# Editing a minibinder against a Chloroflexota ATP-binding protein

The target was an ATP-binding protein, possibly one domain of it, from an unclassified Chloroflexota bacterium.

Target sequence: MRASRSSGPSAHPGHAGHAGHGGPPAPVVGTYITEVKLPAIVDYILAAKRAAGALGLVVGFSLQEIDELNIAVTQACENAIAAANEQWGRGNGQLKLLFKTQPRRLEVEVRSVPPRAVEMQQAVRPARRAEAVDYESVGVNMIRLFVDELRYHRDQQTGIMRMRMVKYLIE

Starting binder: MLIRARLYDENGKEIGPVIFPAEEDSPGIAALIYDKEKGLYLFIKNGKRKAKRSDESLDEIIEEFKKFVEED

Structure prediction before any mutation:
Amino acid sequence: MRASRSSGPSAHPGHAGHAGHGGPPAPVVGTYITEVKLPAIVDYILAAKRAAGALGLVVGFSLQEIDELNIAVTQACENAIAAANEQWGRGNGQLKLLFKTQPRRLEVEVRSVPPRAVEMQQAVRPARRAEAVDYESVGVNMIRLFVDELRYHRDQQTGIMRMRMVKYLIE
Amino acid sequence: MLIRARLYDENGKEIGPVIFPAEEDSPGIAALIYDKEKGLYLFIKNGKRKAKRSDESLDEIIEEFKKFVEED
């Protein structure tokens, strides 16, 4: 039964016989990207969490799933701020967050961004820096508990950190 | 405070703002999103969504959004 490849689970959303119920408005269809830029200062992590929560609602995550997402977002932002502070000095860098919303999927990329003064060449250490300490690895393991996919990269020469997290809406 | 973010479609075209309240004292999660394809603004907060078609300026829509966030 090729046409019945939808056999497990039902291909129909739960609309069989319940079209008149007052459920929430239909979720956003298609792919959208929201770009948020913030100072790399812990005070702005609240703004990152509010953005993630709102876009989690857009995708359709429960409040519990949003709480889990925001544990991961908080840790990712803390890691990016720490990377920015270590590389460019306290309070000098920026955070950039990219949220990709899709019908059953939310992707969040958190990235540290250098300040303009570093681009104009401050005293930057040679190509090799001191090895990163293990606390970055611990933070990454914490994030894995709350998201479905995680990719992490930090360029040791530039200090730019990028973390991409994905959470799927199961149902 | 209100954080203004940039919204892009899958082709990278900027299609409008997304606006989030971001204060510790404000009630939960909320957003204002412009849907250019439907010509309307979407107000979202915990458990509620409201679509508003309007010819008003963005500043006027933002003031309506603030009232929506403070309701209930």
């Amino acid at each position: 039964m090729r046409a019945s490849r939808s056999s497990g689970p039902s291909a129909h959303p739960g609309h069989a016989g319940h079209a008149g119920h007052g459920g929430p408005p239909a979720p956003v269809v298609g792919t959208y990207i929201t770009e948020v830029k913030l100072p790399a200062i812990v005070d702005y992590i609240l703004a990152a969490k509010r953005a993630a929560g709102a876009l989690g609602l857009v995708v359709g995550f429960s409040l519990q799933e949003i709480d889990e997402l925001n544990i991961a977002v908080t840790q990712a932002c803390e890691n990016a701020i720490a990377a920015a502070n270590e590389q460019w000095g306290r309070g000098n860098g920026q955070l950039k967050l990219l949220f990709k919303t899709q019908p059953r999927r939310l992707e969040v990329e958190v990235r540290s961004v250098p300040p303009r003064a570093v681009e104009m060449q401050q005293a930057v250490r040679p190509a090799r820096r001191a090895e990163a300490v293990d606390y970055e690895s611990v933070g990454v393991n914490m994030i894995r508990l709350f998201v479905d996919e995680l990719r992490y990269h930090r360029d040791q020469q530039t200090g730019i950190m990028r973390m991409r997290m994905v959470k799927y809406l199961i149902e | 405070m209100l954080i203004r973010a940039r919204l892009y479609d899958e082709n990278g075209k900027e299609i409008g703002p997304v606006i989030f309240p971001a204060e510790e004292d404000s009630p939960g999660i909320a957003a204002l999103i412009y849907d250019k394809e439907k010509g309307l603004y979407l107000f979202i907060k915990n458990g509620k969504r409201k679509a508003k078609r309007s010819d008003e300026s963005l500043d006027e829509i933002i003031e309506e959004f603030k009232k929506f966030v403070e309701e209930d």

All structures and changes in binding described here were computed, not measured.

## 1. Glu10Pro, Phe20Val, Glu23Lys and Ile29Leu

In the starting binder, Glu10 touched target Thr31 and shared a backbone hydrogen bond with it, while the Glu23 backbone bonded to target Arg50. Phe20 lay against Ala51, Ala54 and Leu55 of a target helix, and Ile29 against its Gly53, Ala54 and Leu57.

The predicted effect was strongly negative. The mutant could not be placed reliably on the target. Shrinking Phe20 may have left a hydrophobic gap, and proline cannot donate a backbone hydrogen bond, but no edit could be blamed individually.

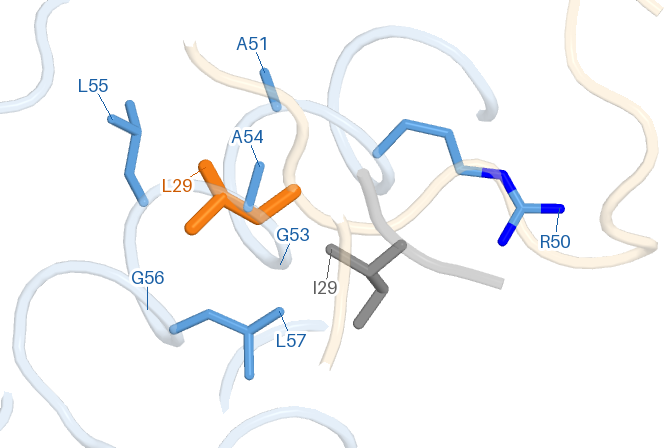
Ile29Leu overlaid on the parent's pose near target Arg50, Ala54 and Leu57, with the old side chain gray, the new one orange and target residues blue. Throughout, dashed lines are the polar contacts of just the one model drawn; some don't hold up in repeat predictions, and the text doesn't count them.

## 2. Asp9Ile

Binder Asp9, in a loop, only grazed target Thr31 and Tyr32. Its replacement was predicted to be severely damaging, and no trustworthy binding arrangement emerged. Aspartate often stabilizes turns by bonding to nearby backbone, so isoleucine may have unsettled the loop.

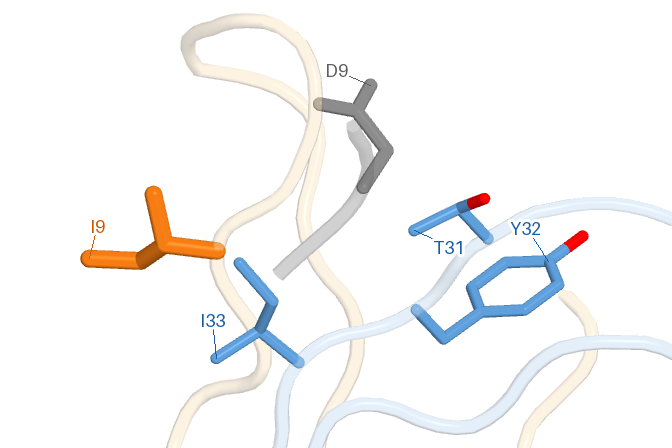
Asp9Ile overlaid on the parent's pose, beside target Thr31, Tyr32 and Ile33.

## 3. Ala22Pro

Ala22, in the binder's second strand, rested against Ala47 of the target helix. The mutant underperformed the parent in silico by a wide margin. Pro22 lost that contact and merely brushed target Arg50. Proline restricts the backbone and lacks an amide hydrogen, which probably suited this strand poorly.

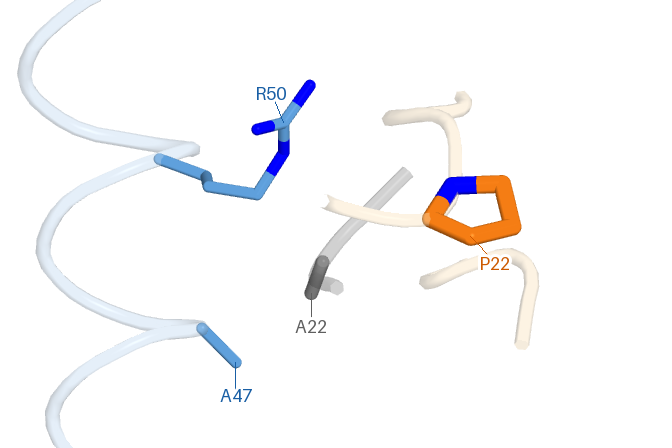
Ala22Pro with target Ala47 and Arg50.

## 4. Arg6Leu

Arg6, in the binder's first strand, made a backbone hydrogen bond with target Glu35. The edit was predicted to be damaging. Leu6 kept the bond, so the contacts did not explain the decline. One possibility is that arginine's positive charge had been useful near the acidic Glu35.

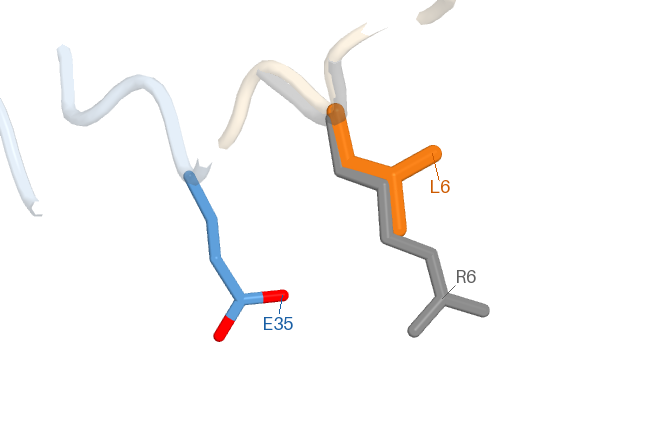
Arg6Leu with target Glu35.

## 5. Glu23Ile

Binder Glu23, a loop residue, was hydrogen-bonded through its backbone to target Arg50. With isoleucine, the predicted effect was negative. The bond survived, leaving no obvious cause, although an acidic side chain may suit an exposed loop near arginine better than a hydrophobic one.

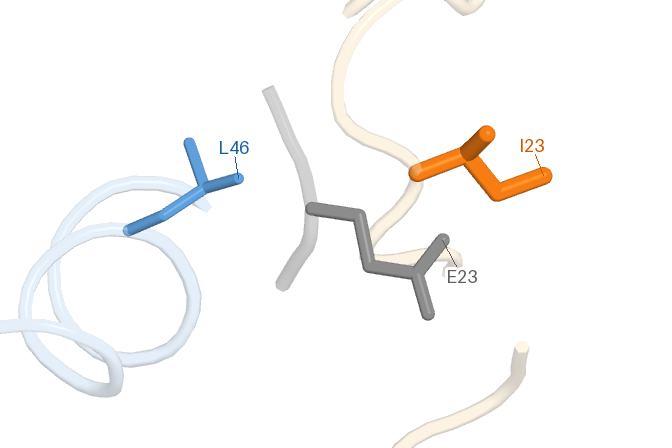
Glu23Ile with target Leu46.

## 6. Ala22Lys

The methyl group of binder Ala22 sat against target Ala47. Putting lysine there produced a mutant that underperformed in silico.

Lys22 left Ala47 and only skimmed target Arg50. Binder Pro21 and Ser26 gained backbone hydrogen bonds to Arg50, and Glu23 settled against it, but these did not compensate. A long, positive side chain was probably a poor match for a nonpolar spot beside an arginine.

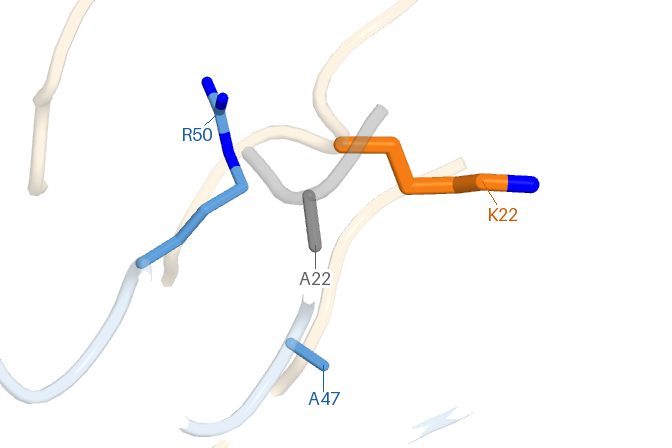
Ala22Lys with target Ala47 and Arg50.

## 7. Ala30Thr

Ala30, in the binder's third strand, made only glancing contact with target Ala54. Threonine was predicted to be damaging. Its contact was equally faint, so the interface offered no explanation. The larger, polar side chain may have fitted less well within the binder.

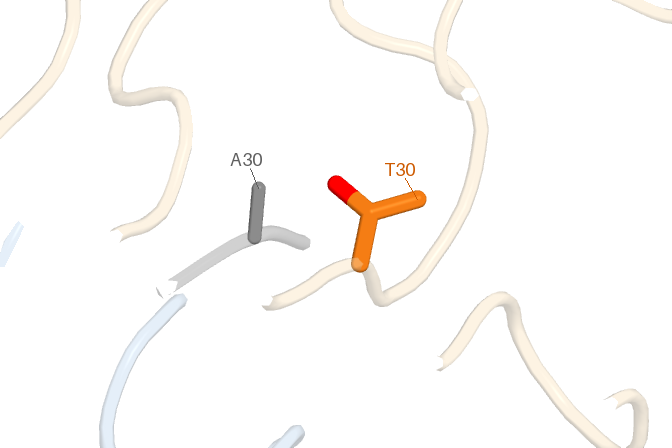
Ala30Thr, with no target residue near enough to be drawn.

## 8. Ala22Val, Glu23Asp, Gly28Thr and Ile33Leu

In the parent, Ala22 contacted target Ala47, and the Glu23 backbone bonded to target Arg50. Binder Gly28 lightly touched that same arginine, and binder Ile33 grazed target Val58.

This combination was predicted to be highly advantageous and became the new parent. Val22 reached target Leu46, Ala47 and Arg50. Binder Asp23 kept the backbone bond, while Thr28 and Leu33 remained marginal contacts. Elsewhere, binder Ser26 gained a backbone hydrogen bond to Arg50, and binder Glu10 lost its bond with target Thr31.

Valine favors strands and offers more nonpolar surface than alanine, without proline's constraint or lysine's charge. It was a plausible contributor, but none of these edits was tested alone.

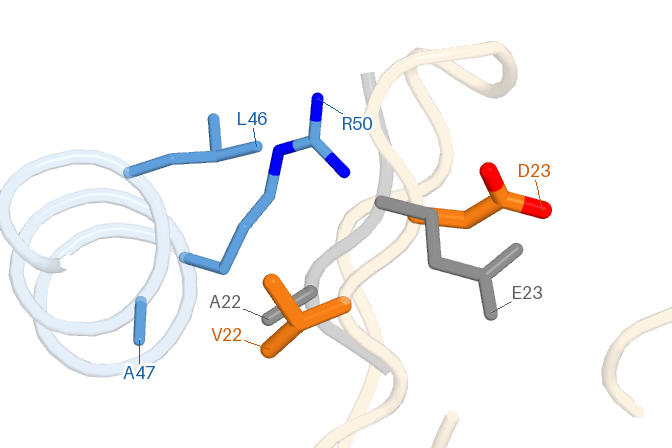
Ala22Val and Glu23Asp with target Leu46, Ala47 and Arg50.

## 9. Leu7Val

Leu7, in the binder's first strand, leaned on target Tyr32. The smaller valine was predicted to be tolerated, with no clear gain, so the parent was retained.

Val7 touched both Tyr32 and Thr34 of the target. Binder Phe20 and Ala31 gained contacts with target Arg50 and Ala54, respectively, while binder Ala5, Tyr8 and Val18 lost packing along the target strand. These shifts may have cancelled out.

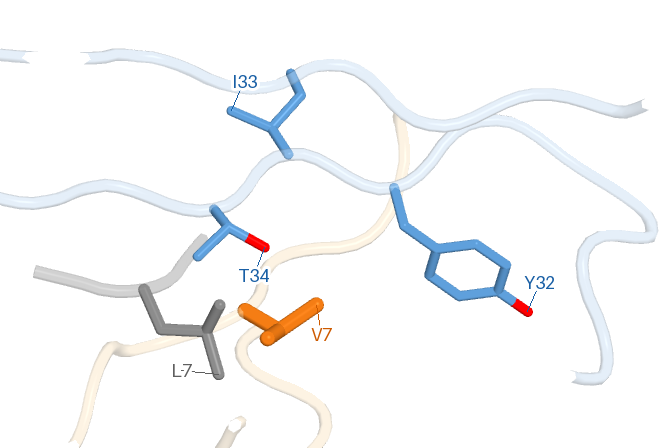
Leu7Val with target Tyr32, Ile33 and Thr34.

## 10. Leu40Val

Leu40, in the binder's fourth strand, had no lasting contact with the target. The predicted effect was neutral, and the edit was not kept. Val40 also stayed off the interface, where exchanging similar hydrophobic residues presumably mattered little.

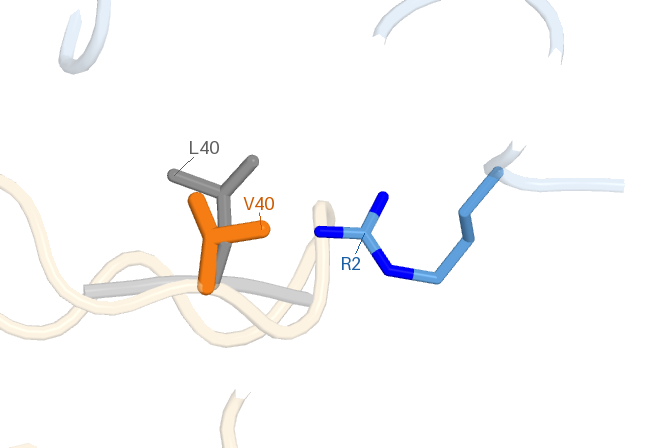
Leu40Val, with the parent overlaid on the mutant's pose and target Arg2 shown.

## 11. Pro17Val

Pro17, in the binder's second strand, did not consistently touch the target. The mutant outperformed the parent in silico and replaced it.

Val17 made no lasting contact either, but binder Leu33 and Asp35 now lay against target Tyr32. The benefit was probably indirect: valine restored a backbone amide hydrogen and may have made the binder's sheet more regular.

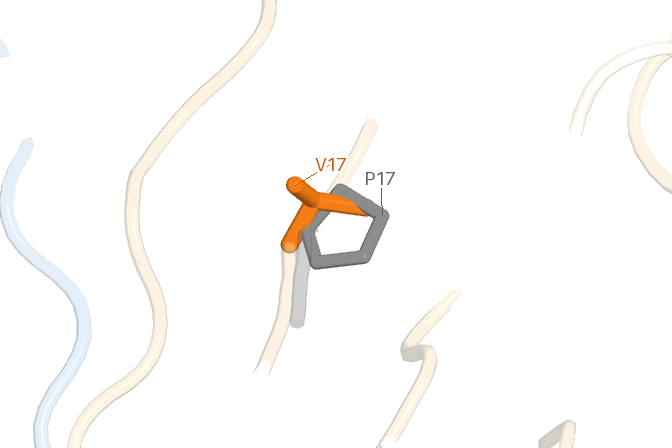
Pro17Val, with no target residue within drawing range.

## 12. Glu10Gln

Binder Glu10 rested on Thr31, in a target loop. Removing its charge was predicted to be tolerated but brought no advantage, and the parent stayed.

Gln10 preserved the contact, suggesting that the charge was dispensable. Binder Leu33 and Asp35 lost their packing against target Tyr32 without an evident penalty, so those contacts alone may not explain the preceding gain.

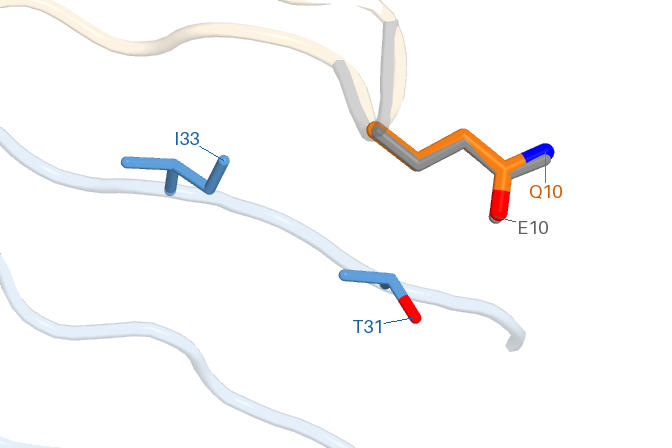
Glu10Gln with target Thr31 and Ile33.

## 13. Asn46Gln

Asn46, in a binder loop, touched Leu63 on a target helix. The mutant performed on a par with the parent in silico and was set aside. Gln46 kept that contact, although binder Leu33 slipped away from target Tyr32. Either length of amide side chain apparently served.

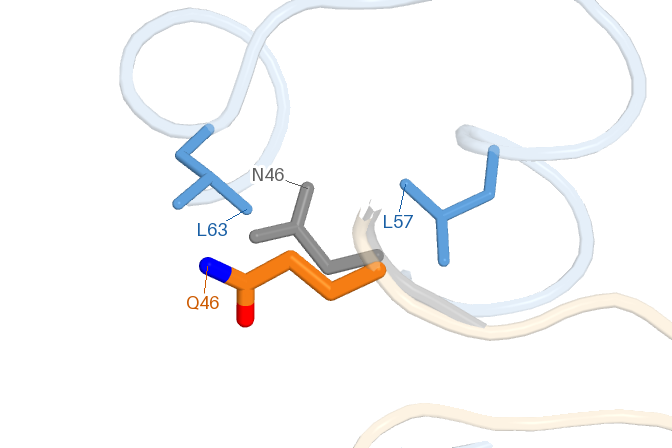
Asn46Gln with target Leu57 and Leu63.

## 14. Glu24Leu

Binder Glu24, in a loop, lay against target Leu46. Leucine had no appreciable predicted effect and was not carried forward. It touched the same residue, and the nonpolar part of glutamate's side chain may already have supplied what this contact could offer.

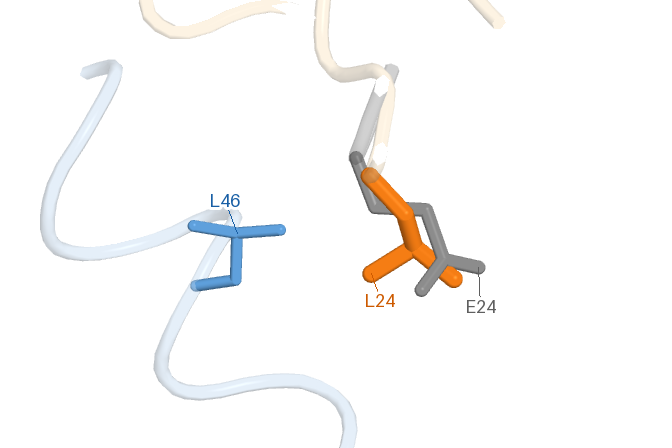
Glu24Leu with target Leu46.

## 15. Pro21Trp

Pro21, in the binder's second strand, only brushed target Arg50. Tryptophan was predicted to be tolerated, and the parent remained in place. Despite its size, Trp21 made equally little contact, perhaps because it pointed away from the target. Unlike at position 17, removing a strand proline brought no benefit.

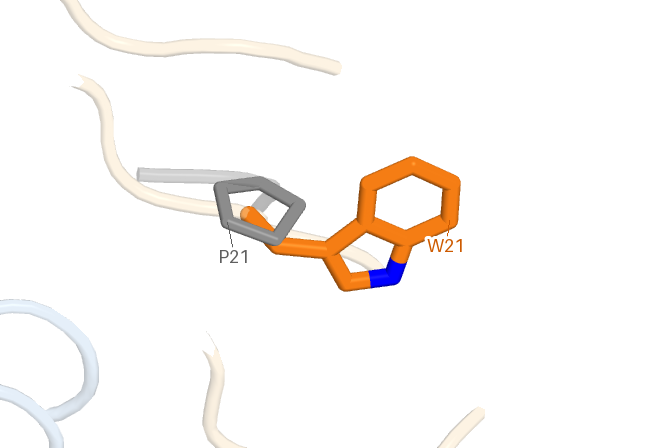
Pro21Trp, with no target residue close enough to appear.

## What the predictions favor

The best design was the mutant from section 11, carrying Pro17Val, Ala22Val, Glu23Asp, Gly28Thr and Ile33Leu. It far outperformed the starting binder in silico, and its interface was predicted with confidence.

Final binder: MLIRARLYDENGKEIGVVIFPVDEDSPTIAALLYDKEKGLYLFIKNGKRKAKRSDESLDEIIEEFKKFVEED

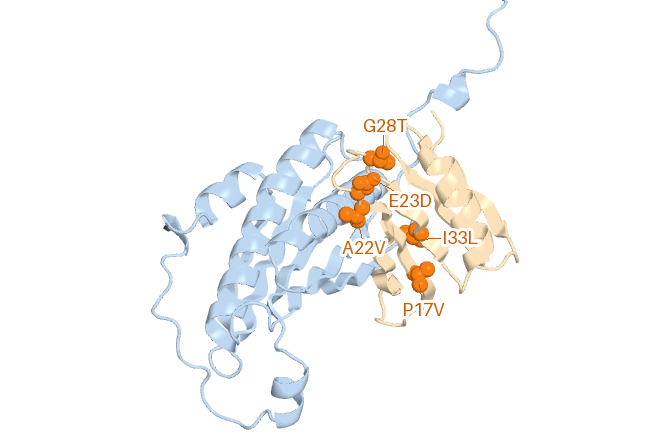
The final complex, with the target pale blue, the binder pale orange and side chains that differ from the start as orange spheres.

The predictions favored a binder that paired with a target strand and covered a target helix. At the strand, binder Arg6 and Tyr8 made backbone hydrogen bonds with target Glu35 and Ile33, respectively. Binder Ala5, Leu7, Ile15 and Val18 added nonpolar contacts with target Val36, Tyr32 and Thr34, and binder Asp35 hydrogen-bonded to Tyr32.

On the helix, hydrophobic binder side chains dominated: Val22 against target Leu46, Ala47 and Arg50, Phe20 against Ala51, Ala54 and Leu55, and Ile29 and Ile44 around Leu57. The backbones of binder Asp23 and Ser26 held target Arg50, while binder Arg49 bonded to the backbone of target Leu57 and Val58. Several of these positions were never varied alone, so their requirements remain inferred.

Within the binder, the predictions favored a compact nonpolar residue at 22, an acidic one at 23, valine over proline at 17, and keeping Arg6, Asp9 and Ala30. They disfavored proline or lysine at 22, isoleucine at 9 or 23, leucine at 6 and threonine at 30. Extra hydrophobic surface at the peripheral positions 21 and 24 offered no predicted benefit.